Interviewer: A histidine sits between small hydrophobic side chains and a glutamate on a helix of this metal-sensing transcriptional repressor from Alphaproteobacteria.

The target sequence: MDNGELADRFRRIEQQIGEIRERVQSGHSKADILVAVHAAREVLALFGSDVIGDGITEELATTAASEDPNTRSQRLEALLDLLPYVAF

The starting nanobody: QVKLQQSGGGLVQPGGSLRLSCAASESILSLAHWGWYRQAPGNQRELVATIFSNGITIYADSVKGRFTISRDNAKNTVYLQMNNLEPGDTAVYYCNLKAAEAGGAVYEYWGQGTQVTVSS

The two are predicted to dock like this:
């Protein structure tokens, strides 16, 4: 992910946080505010999924180039075990 | 482009029930959440209920305990079960879908609206 792509992703995350702030400041209902909070959680989860995906790709390329098969399998399983915690 | 087609609605007496449906024209492969909103004449559109990809639901205080949002991912459809309807529930109901795509952009889609009228 280059610096331009990273800046765009953070801009979108910041927009979601700004939506929460605006709803609080404008006196929206608790339900409206919580919808904005969970919408922000979904955008963050997508970013976390991208980070995990990039890490898996890098680990596979590094593992294929430099390590024995047992070490590769252990590293891959460790990364895959993290997927449930990303909250897809 | 995703299109949302609503069905259900109509005229019921107070205490009655209705079920609204909203189907997306395509499968949504990204993280998405569905919502139901309503607008009575002369009022702003207001939240009724939301269901998120992880199953969390959020309801406006005015409908808690009477309305239930649910979804069928296989049919790309969201539902609103409305029980114990009151005259104050009279409005045009809109379904809403917000989908996050790769790259983090969020797209928002709205249904065409369905009239619900509760009168004695």
């Amino acid at each position: 992910m280059d610096n331009g792509e990273l800046a765009d992703r953070f801009r979108r995350i910041e927009q979601q946080i700004g939506e929460i702030r605006e709803r609080v400041q404008s006196g929206h209902s608790k339900a409206d505010i919580l919808v904005a909070v969970h919408a922000a959680r979904e955008v963050l989860a997508l970013f976390g999924s991208d980070v995990i995906g990039d890490g898996i790709t890098e680990e596979l390329a590094t593992t294929a180039a430099s390590e024995d098969p047992n070490t590769r399998s252990q590293r891959l399983e460790a990364l895959l075990d993290l997927l449930p915690y990303v909250a897809f | 482009q995703v299109k949302l087609q609503q069905s259900g609605g109509g005229l019921v007496q107070p205490g009655g029930s209705l079920r609204l449906s909203c189907a997306a024209s395509e499968s949504i492969l990204s993280l998405a959440h569905w919502g139901w909103y309503r607008q009575a004449p002369g009022n702003q559109r207001e939240l009724v209920a939301t269901i998120f990809s992880n199953g969390i639901t959020i309801y406006a205080d005015s409908v808690k305990g009477r309305f239930t949002i649910s979804r069928d991912n296989a049919k790309n459809t969201v539902y609103l079960q409305m029980n114990n309807l009151e005259p104050g529930d009279t409005a045009v109901y809109y379904c809403n879908l917000k989908a996050a795509e790769a790259g983090g952009a969020v797209y928002e889609y709205w249904g065409q609206g369905t009239q619900v009228t509760v009168s004695s």

How do they meet?

Designer: That histidine is target H38, and binder CDR2 residues F52, I56 and I58 rest against it. Binder L47, T50, F52 and I58 cover target V35, while binder H33 and S53 hydrogen-bond to target E42. All structures and outcomes here come from prediction, not measurement. Each trial modifies the template, the best design so far.

Interviewer: What does F52->K/G103->Q do?

Designer: It is expected to reduce affinity sharply. Lysine puts a charge where phenylalanine lies against target V35, H38 and E42, and glutamine may constrain the CDR3 backbone that bonds to target R12. No reliable pose emerges, so either could be responsible.

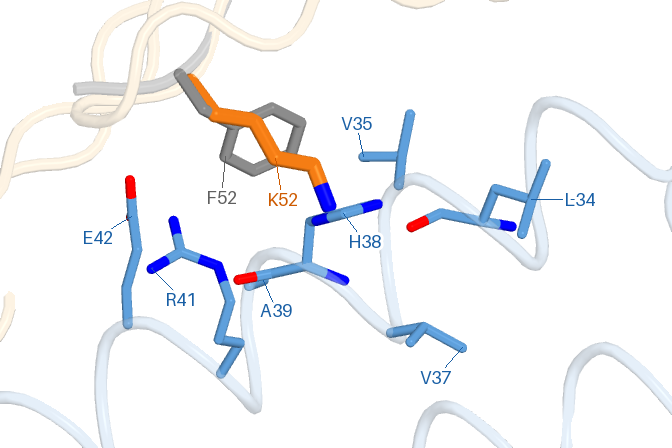
F52->K overlaid on the template's pose, with the old side chain gray, the new one orange, and target residues including V35, H38 and E42 blue. The close-ups each come from a single predicted structure, whose polar contacts are dashed; only those that persist from model to model count as bonds in the text.

Interviewer: And F52->Y/I58->W?

Designer: This is expected to be a much weaker binder, with no dependable pose. Binder I58 normally fits against target A31, L34, V35 and H38, and the larger side chains may crowd that surface.

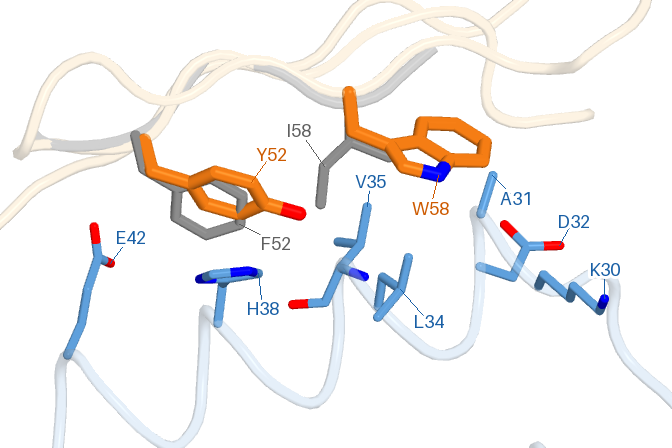
F52->Y/I58->W on the template's pose, near target A31, V35 and H38.

Interviewer: What about I58->Q/Y59->F?

Designer: It is far inferior by the score, and its placement is uncertain. Binder Y59 only grazes target A31, so I suspect the polar glutamine on a hydrophobic patch, though the replacements aren't separated.

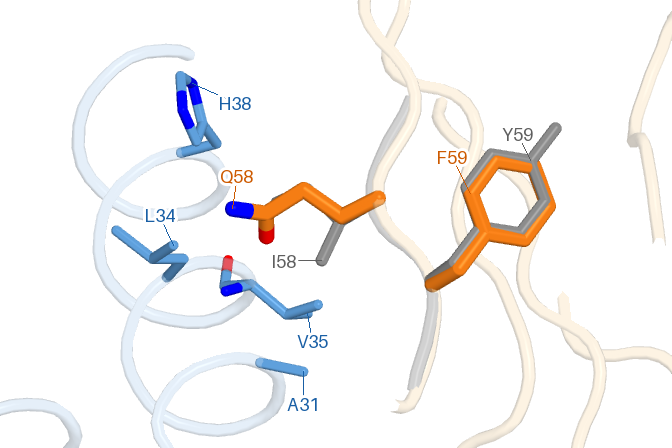
I58->Q/Y59->F on the template's pose, near target A31 and V35.

Interviewer: How does F52->H/I58->T/Y59->F/V106->A fare?

Designer: It is expected to reduce affinity greatly. The new contacts can't be trusted, but positions 52 and 58 both become more polar, which may suit target V35 poorly. Binder V106 only brushes target V43 in the template.

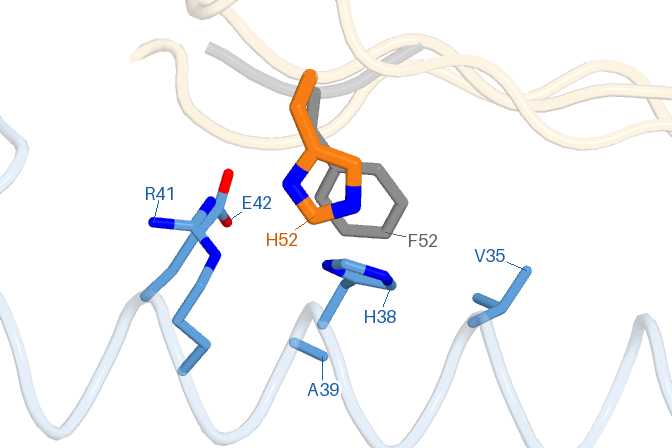
F52->H on the template's pose, near target V35, H38 and E42.

Interviewer: And L31->I/H33->G/F52->L/I56->R?

Designer: Expect a weaker binder. In CDR1, glycine removes the side chain that bonds to target E42, while arginine brings charge to a hydrophobic contact with target H38. Without a credible pose, the cause stays open.

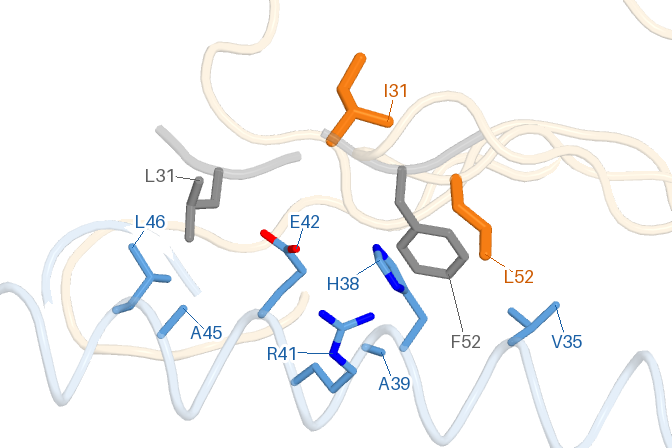
F52->L/L31->I near target H38, E42 and L46.

Interviewer: What happens with T50->K/I58->L/Y59->I/G103->E?

Designer: By the score it is far inferior. Binder T50 sits against target V35, where a long, charged lysine may be hard to bury. That is an inference, since the variant has no well-defined pose.

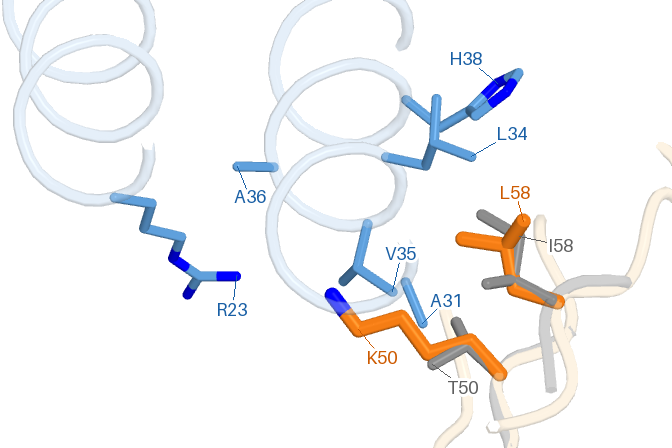
I58->L/T50->K on the template's pose, near target A31, V35 and H38.

Interviewer: And T50->I/I56->L?

Designer: This is expected to be a far weaker binder, again without a reliable placement. The original residues touch target V35 and H38 respectively. Both replacements are hydrophobic, which suggests that shape also matters here.

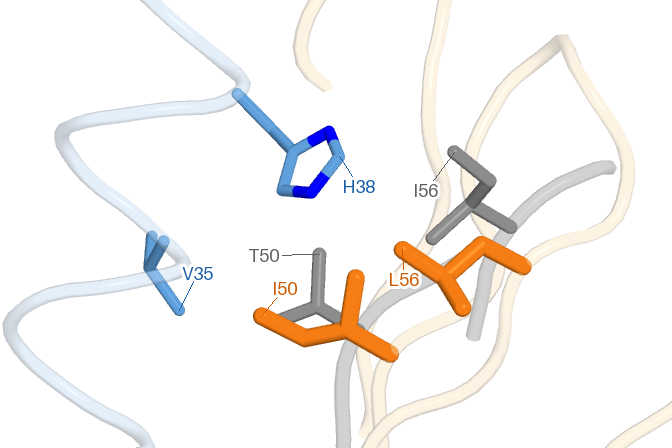
I56->L/T50->I near target V35 and H38.

Interviewer: What about A100->L/A102->R?

Designer: It is expected to enhance affinity and becomes the template. In CDR3, A100 merely skims target L46, and A102 has no consistent partner. Leucine now reaches target E42, V43 and L46, while arginine forms salt bridges with target D50 and D54. Added burial and complementary charge may both contribute.

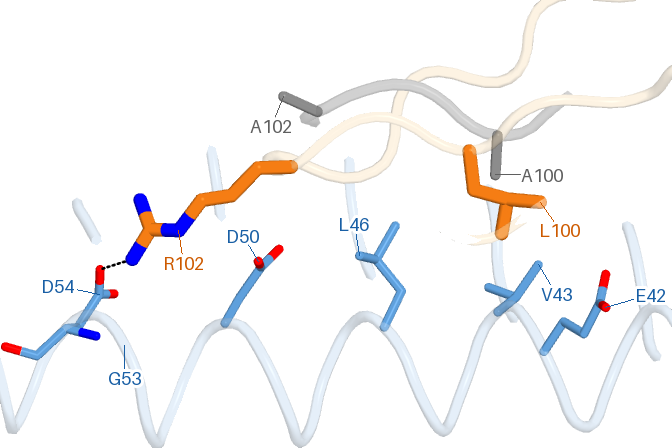
A100->L/A102->R near target V43, L46, D50 and D54.

Interviewer: How does S53->H/Y59->Q fare?

Designer: It is inferior by the score. Position 53 keeps its backbone hydrogen bond to target E42 but loses the one from serine's hydroxyl, a plausible cost. Position 59 still hardly meets target A31.

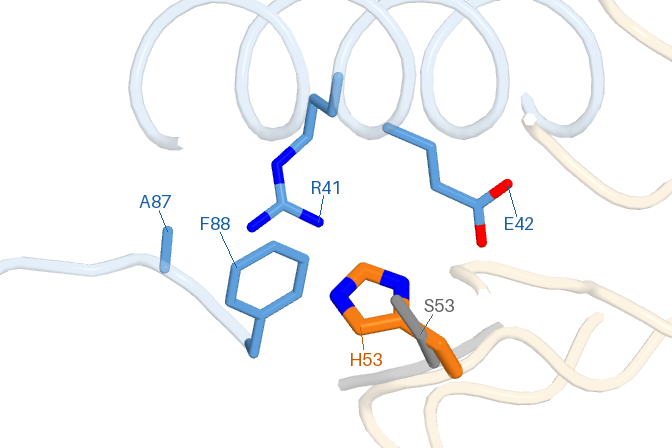
S53->H near target R41 and E42.

Interviewer: And F52->W/N54->D/L100->I/R102->N?

Designer: Expect a much weaker binder, with no trustworthy pose. Asparagine cannot preserve arginine's salt bridges to target D50 and D54, and tryptophan may crowd target H38. The binder residues touching target R41 and V43 change too, so blame can't be assigned.

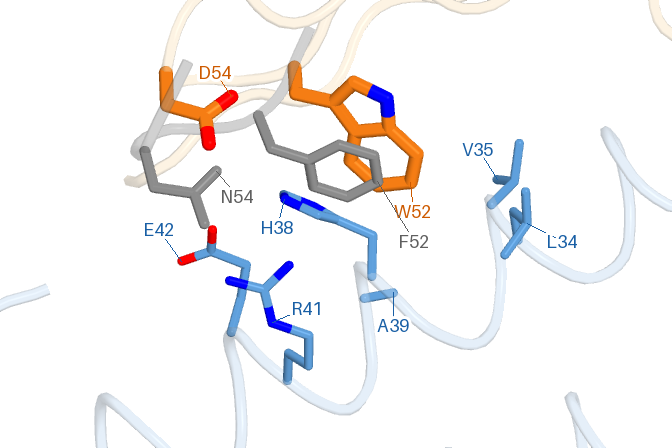
F52->W/N54->D near target H38, R41 and E42.

Interviewer: What does Y59->H/G104->R do?

Designer: It is expected to reduce affinity. Position 104 keeps its backbone bond to target R12, though arginine beside arginine may be unfavorable. Binder L100 loses target L46, while binder R102 settles against target D50. Position 59 remains peripheral.

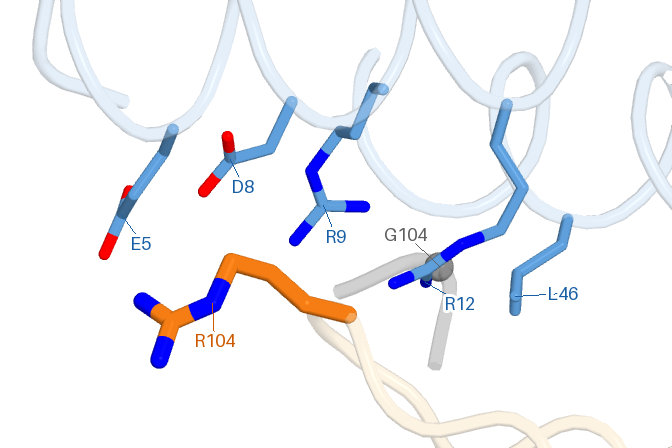
G104->R near target R9, R12 and L46.

Interviewer: And H33->N/F52->L/I56->R/I58->V?

Designer: This one is inferior by the score. Binder L52 retains only target H38, V58 retains only target A31, and R56 finds no lasting partner. New hydrogen bonds appear, including binder N33 to target H38, but apparently don't make up for the lost hydrophobic contact.

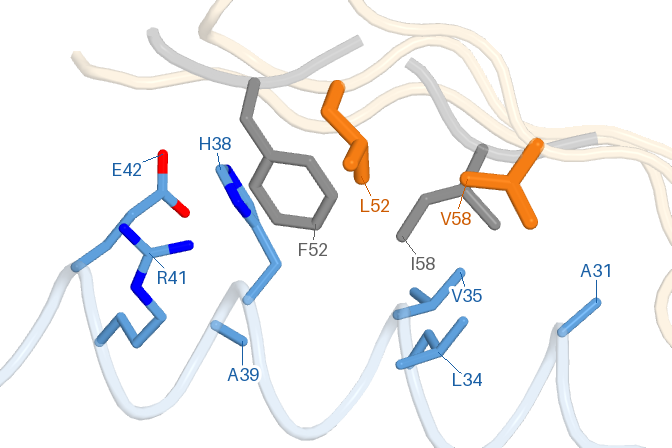
I58->V/F52->L near target A31, V35 and H38.

Interviewer: What about H33->G/L100->I?

Designer: Affinity is expected to stay about the same, and the template stands. Isoleucine keeps leucine's contacts. Binder positions 33 and 53 lose their bonds to target E42, while binder A32 and A105 gain contact with target A39 and R12 respectively. Those E42 bonds therefore seem replaceable.

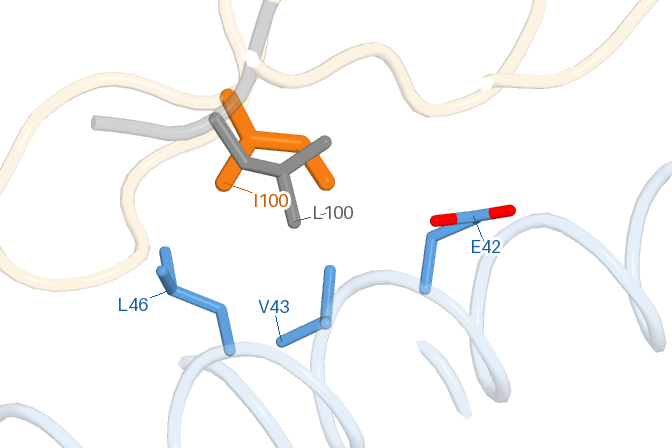
L100->I near target E42, V43 and L46.

Interviewer: How does F52->H/I56->V fare?

Designer: It is expected to reduce affinity steeply, and the pose is unresolved. Both original residues lie against target H38, and a more polar ring plus a shorter side chain may cover that area poorly.

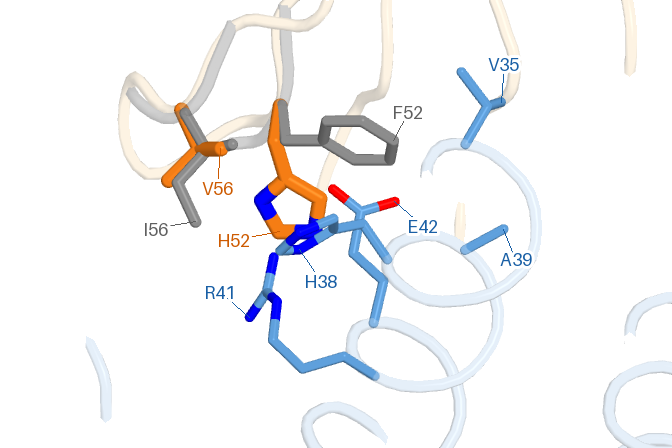
F52->H/I56->V on the template's pose, near target V35 and H38.

Interviewer: And I58->L/L100->I/G103->R/G104->L?

Designer: It is far inferior by the score, with no convincing pose. In the template, both glycine backbones bond to target R12, and G103 also reaches target R9 and D50. Arginine may be repelled there, or the added bulk may distort the loop, though the other replacements could contribute.

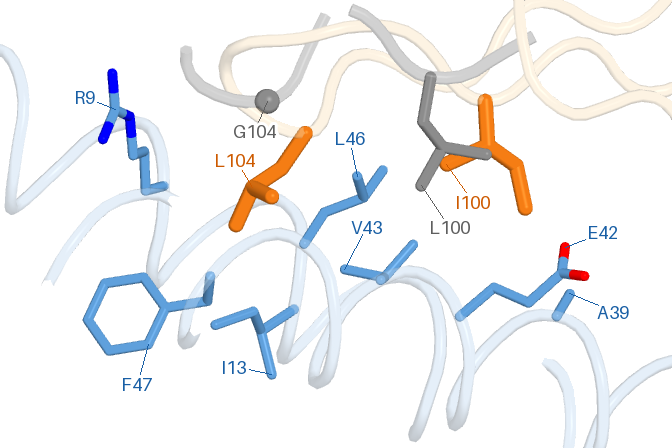
G104->L/L100->I near target R9, V43 and L46.

Interviewer: What happens with L31->I/A32->D?

Designer: This is expected to be a stronger binder and becomes the template. Position 31 gives up target A45 and L46, while the new aspartate hydrogen-bonds to target H38, despite lying near the like-charged target E42 that alanine only grazes. The pose shifts: binder H33 leaves target E42 for V35, and framework Y37 bonds to the target's own D32. The gain may reflect this whole rearrangement.

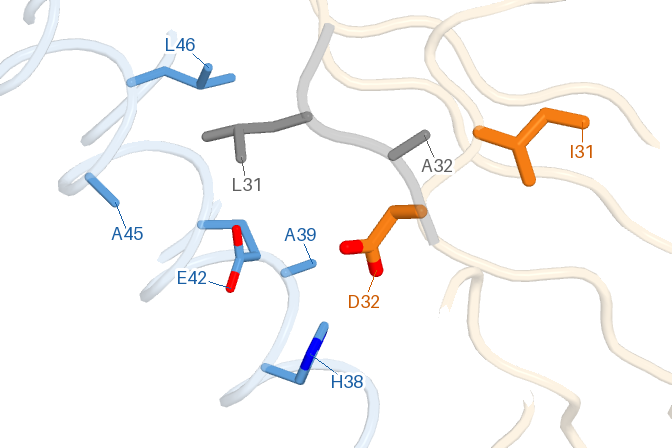
A32->D/L31->I near target H38, E42 and L46.

Interviewer: And D32->I/F52->L/I58->V/G103->D?

Designer: It is expected to enhance affinity and is carried forward. Binder I32 trades the bond to target H38 for contact with A39 and E42, presumably easing repulsion. Binder D103 exchanges backbone bonds to target R9 and D50 for a backbone bond and salt bridge with R12. Binder L52 keeps target V35 and H38, and V58 touches target V35 as well as A31. Both also appear in an earlier losing combination, so their value may depend on context.

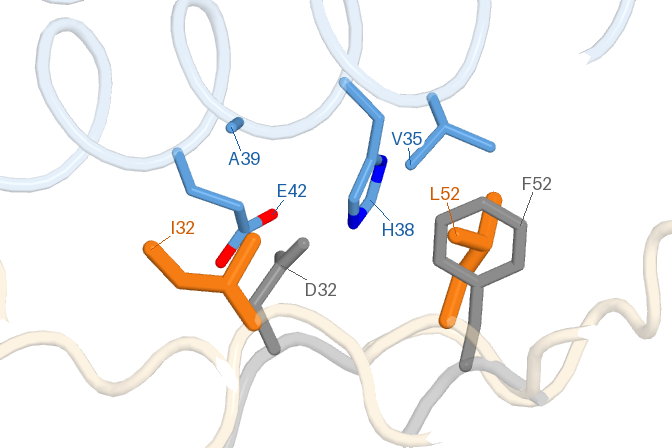
D32->I/F52->L near target V35, H38, A39 and E42.

Interviewer: Which design is best overall?

Designer: That one, carrying L31->I/A32->I/F52->L/I58->V/A100->L/A102->R/G103->D. It is expected to be a much stronger binder than the start, with moderate confidence in the modelled interface.

Its sequence: QVKLQQSGGGLVQPGGSLRLSCAASESILSIIHWGWYRQAPGNQRELVATILSNGITVYADSVKGRFTISRDNAKNTVYLQMNNLEPGDTAVYYCNLKALERDGAVYEYWGQGTQVTVSS

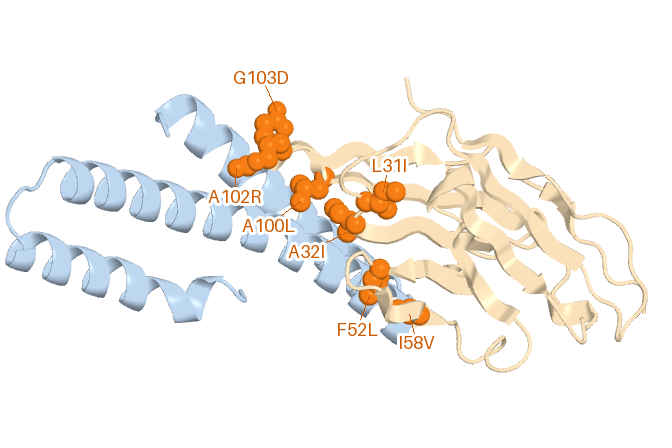
The final complex, with the target pale blue, the binder pale orange and side chains that differ from the start as orange spheres.

Interviewer: What does this target want from a binder?

Designer: The predictions favor compact side chains over target A31, V35 and H38, supplied by binder L47, T50, L52 and V58. Hydrophobic binder I32 and L100 extend that cover toward target A39, V43 and L46. Around it, they favor hydrogen bonds from binder Y37 to target D32 and binder S53 to target H38, plus matched charges: binder K98 with target E19, R102 with target D50, and D103 with target R12.

They disfavor combinations that put polar or oversized residues at binder positions 52 and 58, enlarge T50, or bring arginine near target R9 and R12. Since every trial changes several residues, each single-position preference remains an inference.